# Side-chain replacements in a minibinder against cytochrome c

Target, cytochrome c from Hyphomicrobiales: MGATKAKAEDGALRRAVFSALLLGLSATAVAAADNLRTVIELPPEVRTQFLEHMRTHMTSLDNVIQLIADGKLKEAGVLARSEMAIGQGSGLGRHMPREFREMGFEFHRAADDFARVTDEMVEPFDAQGWQKVVASLGKITMRCNGCHVAFRIK

Starting binder: MSDSDDDIDEIMAEAMEELDNNPKLGSLQILAKFLDVLKKVSKLSDDDDDDDESKIDKFARKQIRKISPYFRAEFDQLVD

Predicted structure:
């Protein structure tokens, strides 16, 4: 008997059930990825502050993405500059290894470059404008993923 | 050769199908595909066609809005 319903929604249930089995295998793959990451051990209060700062950056990035989608490109650039650019780091760099600090600076530089792209554009309505926006956004998300695949905070 | 409008529509439709059929793509792969699509349609939708620009704008806004859920899923996997 399934843990859920036995209704005619078998296709969605089958995908969910087999996705749960595949998630078991994916959990194994996630554990392998964790073993490849450099562990950064932090004092508990520093860890809490750092993770809160990371959650703030995720919120800022999500707001930037929504502003871009709403066609408010100038506002997206202002937000990226004020919340994510150079000078908006956690202030916890003394607790971090050099490679982590360098990658963090490149994230903030990428956010600053995005803000510059938006300053230079007049109405992001053509394909070239969108290409510039997406490319600069991609530099930001690439830096997010770079740190996240290289490091783990413990 | 096909009209540039037909090529643009086809390129965007194929990209949407590819993204929808590959739910395991990471956010970087999604953005790279999106950028590749924009490069192709930018070459086809030169200065002369406001309808192409409107289609590209609509496509881009739709795809940009969807990136956040994919990025959040990746972030949750890597942080935990």
């Amino acid at each position: 008997m399934g843990a859920t319903k036995a209704k005619a929604e078998d296709g969605a249930l089958r995908r969910a059930v087999f996705s749960a089995l595949l998630l078991g295998l994916s959990a194994t793959a996630v554990a392998a990825a964790d073993n490849l990451r450099t562990v950064i051990e932090l004092p508990p209060e520093v860890r809490t502050q750092f993770l809160e700062h990371m959650r703030t950056h995720m919120t800022s990035l999500d707001n930037v993405i929504q502003l871009i989608a709403d066609g408010k490109l100038k506002e997206a650039g202002v937000l990226a500059r004020s919340e994510m650019a150079i000078g908006q780091g956690s202030g916890l760099g003394r607790h971090m290894p050099r490679e982590f600090r360098e990658m963090g600076f490149e994230f903030h530089r990428a956010a600053d470059d995005f803000a510059r792209v938006t300053d230079e554009m007049v109405e992001p309505f053509d394909a070239q404008g969108w290409q510039k926006v997406v490319a600069s956004l991609g530099k930001i998300t690439m830096r997010c993923n770079g740190c996240h695949v290289a490091f783990r905070i413990k | 050769m096909s009209d540039s409008d037909d090529d643009i529509d086809e390129i965007m439709a194929e990209a949407m199908e590819e993204l929808d059929n590959n739910p395991k793509l990471g956010s970087l792969q999604i953005l790279a595909k999106f950028l590749d699509v924009l490069k192709k349609v930018s070459k086809l939708s030169d200065d002369d066609d406001d309808d192409d620009e409107s289609k590209i704008d609509k496509f881009a806004r739709k795809q940009i809005r969807k990136i956040s859920p994919y990025f959040r899923a990746e972030f949750d996997q890597l942080v935990d």

All structures and effects on binding described here are computational predictions, not measurements.

## L35A, L38N, D57T and S68E

In this mutant, predicted target binding is diminished. In the parent sequence, binder L35 and L38 of helix 2 pack against target Q131 and V134, while D57 and S68 of helix 3 hydrogen-bond to target W130 and D62, respectively. The mutant cannot be placed reliably on the target. Lost hydrophobic bulk or an acid near target D62 could be responsible.

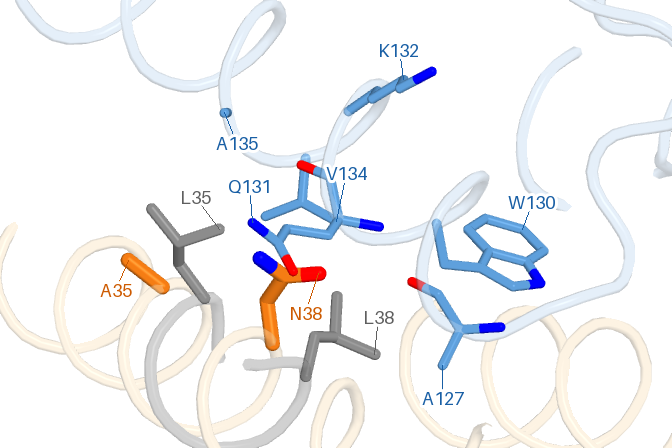
L38N and L35A overlaid on the parent pose near target W130, Q131 and V134, with old side chains gray, new ones orange and target residues blue. These views use one predicted model apiece and draw its polar contacts as dashes; the description keeps to bonds found in a majority of the models.

## D57W and R65K

These replacements likely disfavor complex formation. Binder D57 hydrogen-bonds to target W130, and R65 packs against target A69 and forms a salt bridge with target D70. The mutant's binding mode is uncertain. Lysine keeps the charge, making the bulky tryptophan the likelier cause.

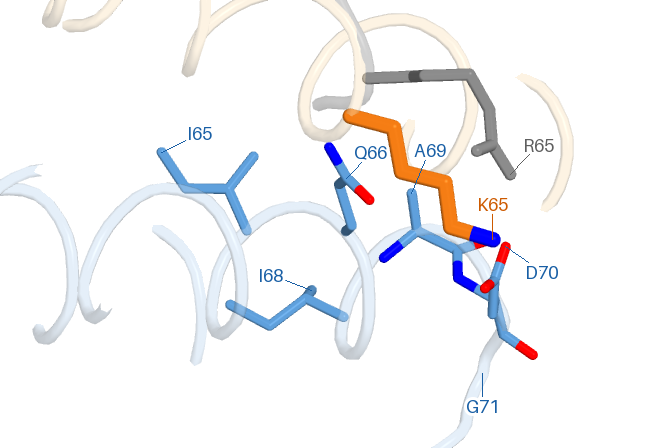
R65K overlaid on the parent pose near target A69 and D70.

## V79L

With V79L, predicted affinity is roughly maintained. Binder V79, at the end of helix 3, has no consistent target contact, and leucine only grazes target L51, M54 and R55. Such peripheral contact probably buries little surface, and valine is retained.

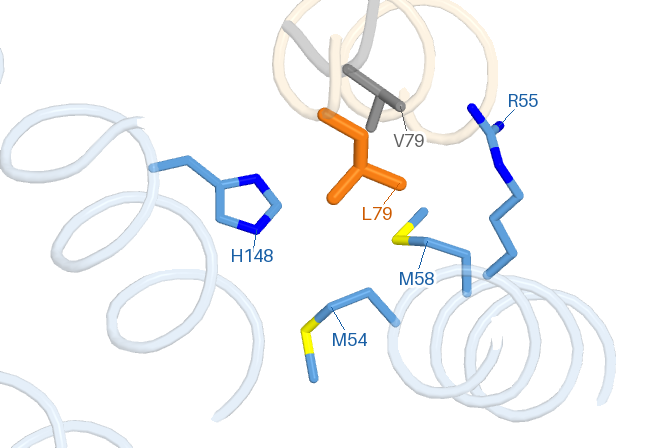
V79L near target M54 and R55, with the parent overlaid on the mutant pose.

## S68V

The computed consequence of S68V for complex formation is a loss. Binder S68 hydrogen-bonds to target D62, and the valine mutant has no dependable pose. Valine may give up that bond while being too short to pack usefully instead, and its β-branch is unfavorable in a helix.

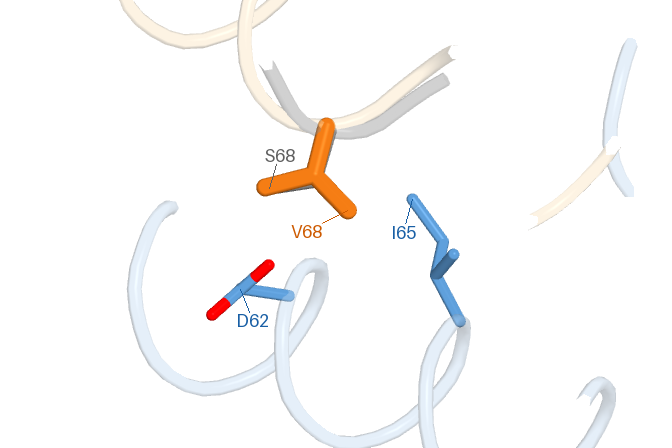
S68V overlaid on the parent pose near target D62 and I65.

## R61G

The binder carrying R61G is predicted to underperform the parent sequence. Binder R61, in helix 3, hydrogen-bonds to the backbone of target A69 and D70 and lies against target W130. Glycine has no side chain to do either and may also loosen the helix, which would explain why no convincing complex is modelled.

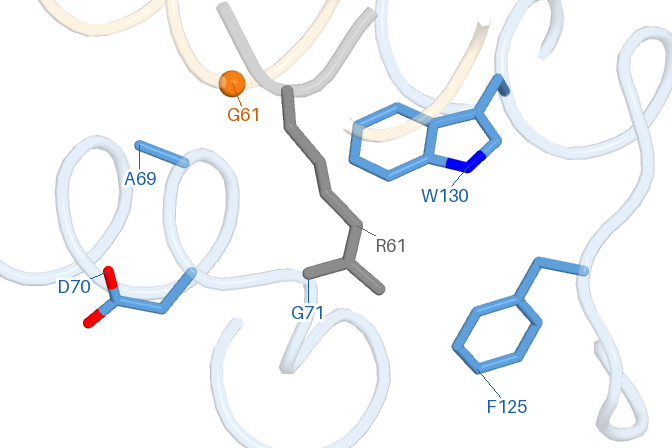
R61G near target A69, D70 and W130.

## A60S and F75R

In this mutant, modelled binding is diminished. Binder A60 rests against target W130, and F75 against target M58 and H148. No reliable pose emerges. Both replacements put polar groups at packing sites, and either could be responsible.

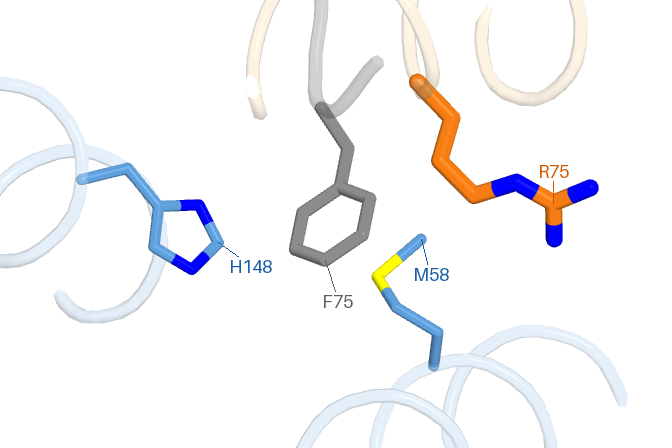
F75R overlaid on the parent pose near target M58 and H148.

## L38Q, A60Q, R61I and F75V

Together these likely disfavor complex formation. Binder L38, A60 and R61 all contact target W130, and F75 covers target M58 and H148. The mutant's placement is unresolved. Its side chains are more polar at 38 and 60, unable to hydrogen-bond at 61 and smaller at 75, so several causes are plausible.

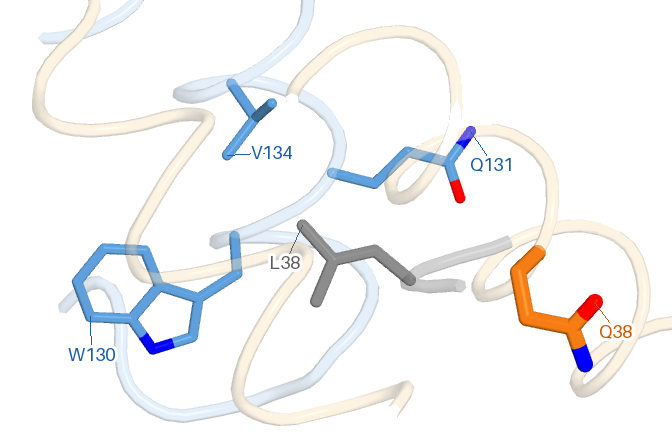
L38Q overlaid on the parent pose near target W130, Q131 and V134.

## F34L

With F34L, predicted affinity is greatly improved. Both side chains pack against target V134 from helix 2. Elsewhere, binder L31 gains contact with target L137, D57 with target W130 and R61 with target D70, while L35 leaves target Q131. The smaller leucine may let both helices seat better, although the contacts hardly explain so large an effect. This mutant becomes the parent sequence.

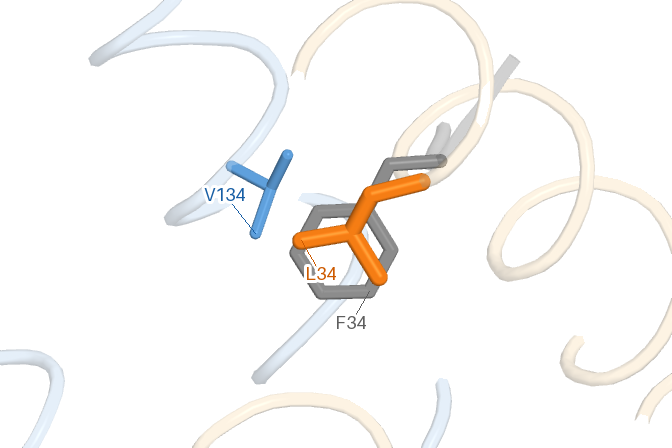
F34L beside target V134.

## L34Y, L35I, R61H and R65F

The computed consequence for complex formation is a large loss. Binder L34 and L35 pack against target V134, while R61 and R65 hydrogen-bond to the target backbone at A69, and R65 pairs with target D70. The mutant has no trustworthy pose. Restoring an aromatic ring at 34 and removing both arginines are plausible but inseparable causes.

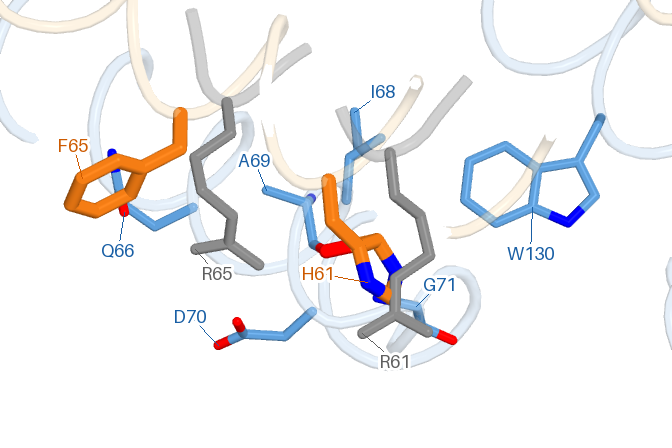
R61H and R65F near target A69, D70 and W130.

## E18I, L28N, K66R and S68L

The binder carrying these replacements is predicted to outperform the parent sequence. Binder L28 packs against target T141 and N145, whereas N28 hydrogen-bonds to target T141 and the backbone of target M142. Binder S68 only brushes target D62, I65 and Q66, whereas L68 packs against all three. Binder R72 also gains a salt bridge to target D62.

Positions 18 and 66 make no consistent target contact before or after, so the new hydrogen bonds and longer side chain at 68 are the likelier contributors. All four replacements are carried forward.

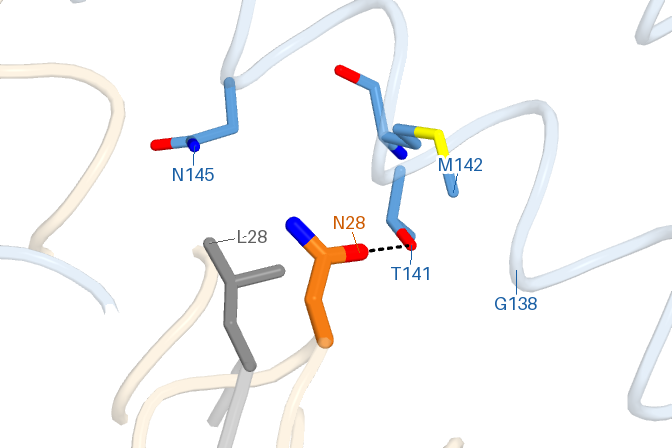
L28N near target T141, M142 and N145.

## Q29F and L38Q

In this mutant, predicted binding is sharply diminished. Binder position 29 stays off the target. Q38 keeps the contacts of L38 with target Q131 and V134 but loses target W130. The binder shifts, and N28 loses its hydrogen bonds. This suggests that position 38 needs a hydrophobic side chain, though Q29F may contribute.

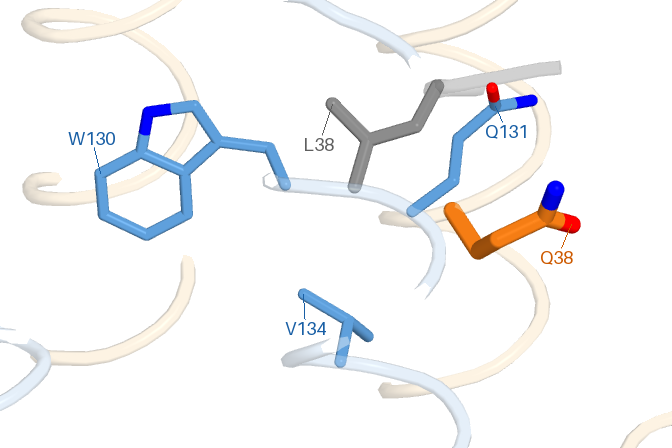
L38Q near target W130, Q131 and V134.

## L31D and F71Y

This pair likely disfavors complex formation strongly. Binder L31 packs against target V134, L137 and T141, whereas D31 only hydrogen-bonds to target T141. Binder Y71 keeps the contacts of F71 with target M58 and L61 and adds target C144. A charge in the hydrophobic patch is the likelier cause, although the tyrosine hydroxyl may also be costly to bury.

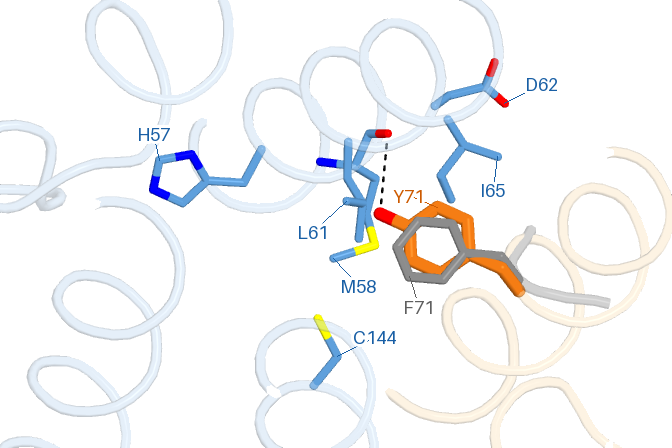
F71Y near target M58, L61 and C144.

## N28D, L34Q, R65S and R72M

With these replacements, predicted affinity is much worsened. Binder D28 keeps the hydrogen bond to target T141 but loses that to the target M142 backbone, possibly because aspartate lacks the amide donor. Binder Q34 still meets target V134, now with a polar side chain. S65 scarcely reaches target A69 and M72 packs against target M58, so the salt bridges to target D70 and D62 both disappear. No single cause is isolated.

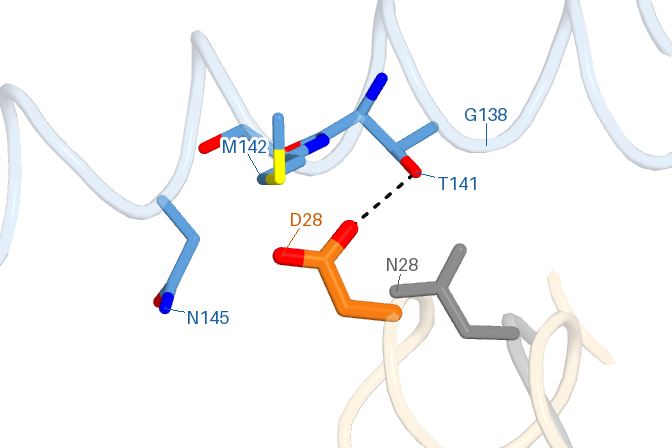
N28D near target T141 and M142.

## S42D and E53I

The computed consequence for complex formation is a gain. Binder D42, in helix 2, keeps the serine's hydrogen bond to target Q131 and adds packing against target A127. In helix 3, binder E53 lies against target D126, whereas I53 packs against target P124. Trading probable charge repulsion for nonpolar contact may help, as may the aspartate. Both replacements enter the parent sequence.

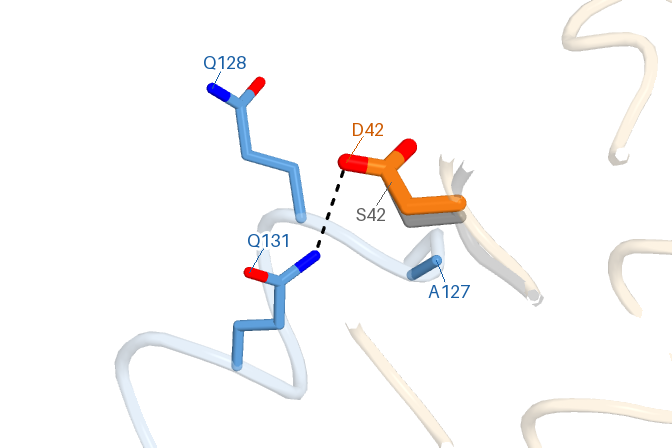
S42D near target A127 and Q131.

## L68F and R72N

The binder carrying this pair is predicted to roughly match the parent sequence. Binder L68 contacts target I65 and Q66, and F68 contacts target D62 and Q66. N72 loses the arginine's salt bridge to target D62, while binder F75 gains target M54. The bridge may be dispensable or its loss offset. Neither replacement is kept.

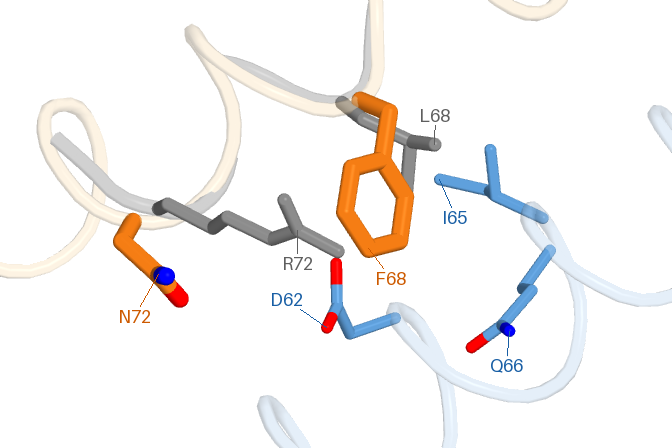
L68F and R72N near target D62, I65 and Q66.

## R65K

In mutant R65K, modelled binding is essentially preserved. Binder K65 still packs against target A69 but lacks the arginine's backbone hydrogen bond and its salt bridge to target D70. These bonds thus appear dispensable here, which points to D57W in the earlier double mutant, although that parent differed. Arginine is retained.

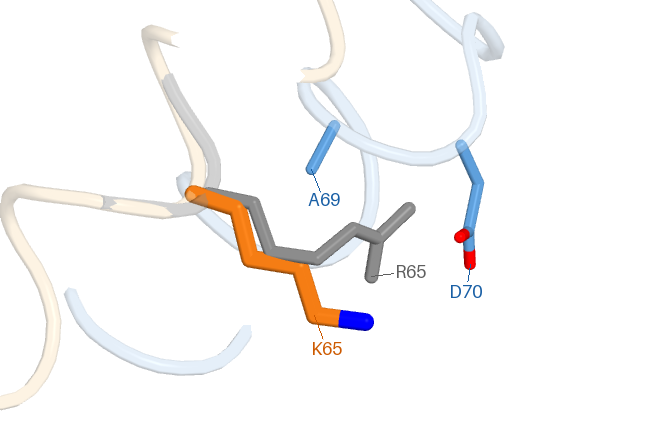
R65K near target A69 and D70.

## D57E and A60G

These replacements likely leave complex formation about unaffected. Either acid at binder position 57 only skims target W130. Binder G60 largely gives up the alanine's packing on that ring, but I56 gains contact with it, perhaps in compensation. The parent sequence is unchanged.

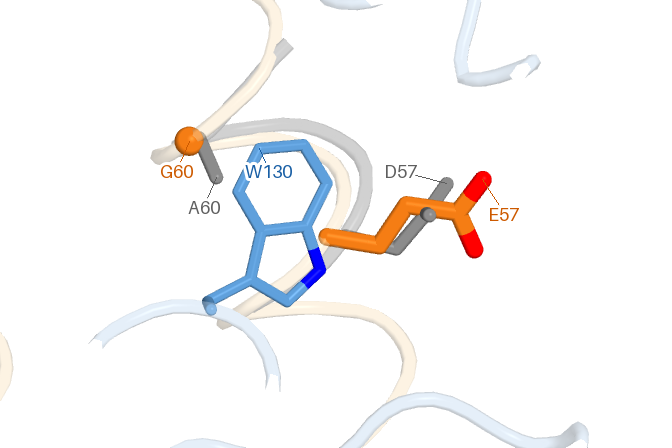
A60G and D57E beside target W130.

## N28L and A60F

With this pair, predicted affinity is worsened. Binder L28 packs against target T141, M142 and N145 but cannot make the asparagine's hydrogen bonds. F60 contacts target W130 as alanine does, while binder L34 loses target V134. The result fits a preference for asparagine at 28, but crowding by F60 could also explain it.

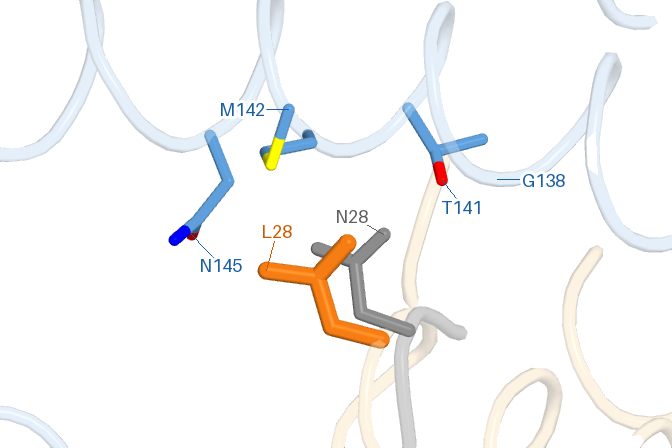
N28L near target T141, M142 and N145.

## I64M

The computed consequence of I64M for complex formation is little or no difference. Binder M64 keeps the isoleucine's packing against target I68 and A69 and reaches target L137, while binder I67 loses target I65. Either hydrophobic side chain seems to suit this site, and isoleucine is retained.

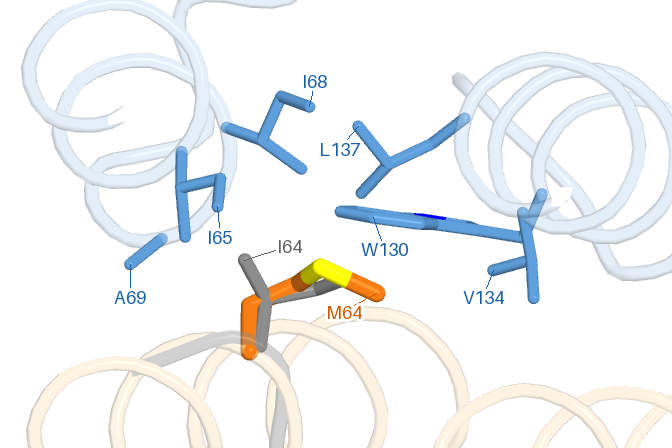
I64M near target I68, A69 and L137.

## Final design

The best design carries E18I, L28N, F34L, S42D, E53I, K66R and S68L. It has a confidently modelled interface and is predicted to bind far better than the starting binder.

Final binder: MSDSDDDIDEIMAEAMEILDNNPKLGSNQILAKLLDVLKKVDKLSDDDDDDDISKIDKFARKQIRRILPYFRAEFDQLVD

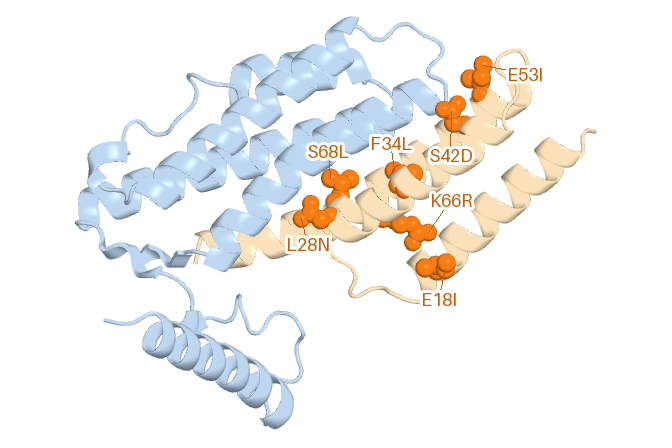
The final complex, with the target pale blue, the binder pale orange and side chains that differ from the start as orange spheres.

## What the predictions favor

On binder helix 2, the predictions favor hydrophobic side chains at 31, 34, 35 and 38, facing target W130, V134, A135 and L137. The clearest single preference is leucine over phenylalanine at 34. Hydrogen-bonding residues flank this patch, with N28 at target T141 and M142, and D42 at target Q131.

On binder helix 3, they favor arginine at 61, reaching the target backbone at A69 and D70. Nonpolar side chains suit 53 at target P124, 64 at target I68 and A69, 68 at target Q66, and 71 and 75 at target M58. Position 60 is best kept small beside target W130. The salt bridges from binder 65 and 72 appear less important, though mutants replacing both, or both 61 and 65, fare much worse.

The changes to avoid are polar or charged residues in the hydrophobic patches, glycine at 61, valine at 68 and probably tryptophan at 57 or an acid at 53. Apart from those for 34, 61 and valine at 68, these preferences are largely inferred from combined replacements.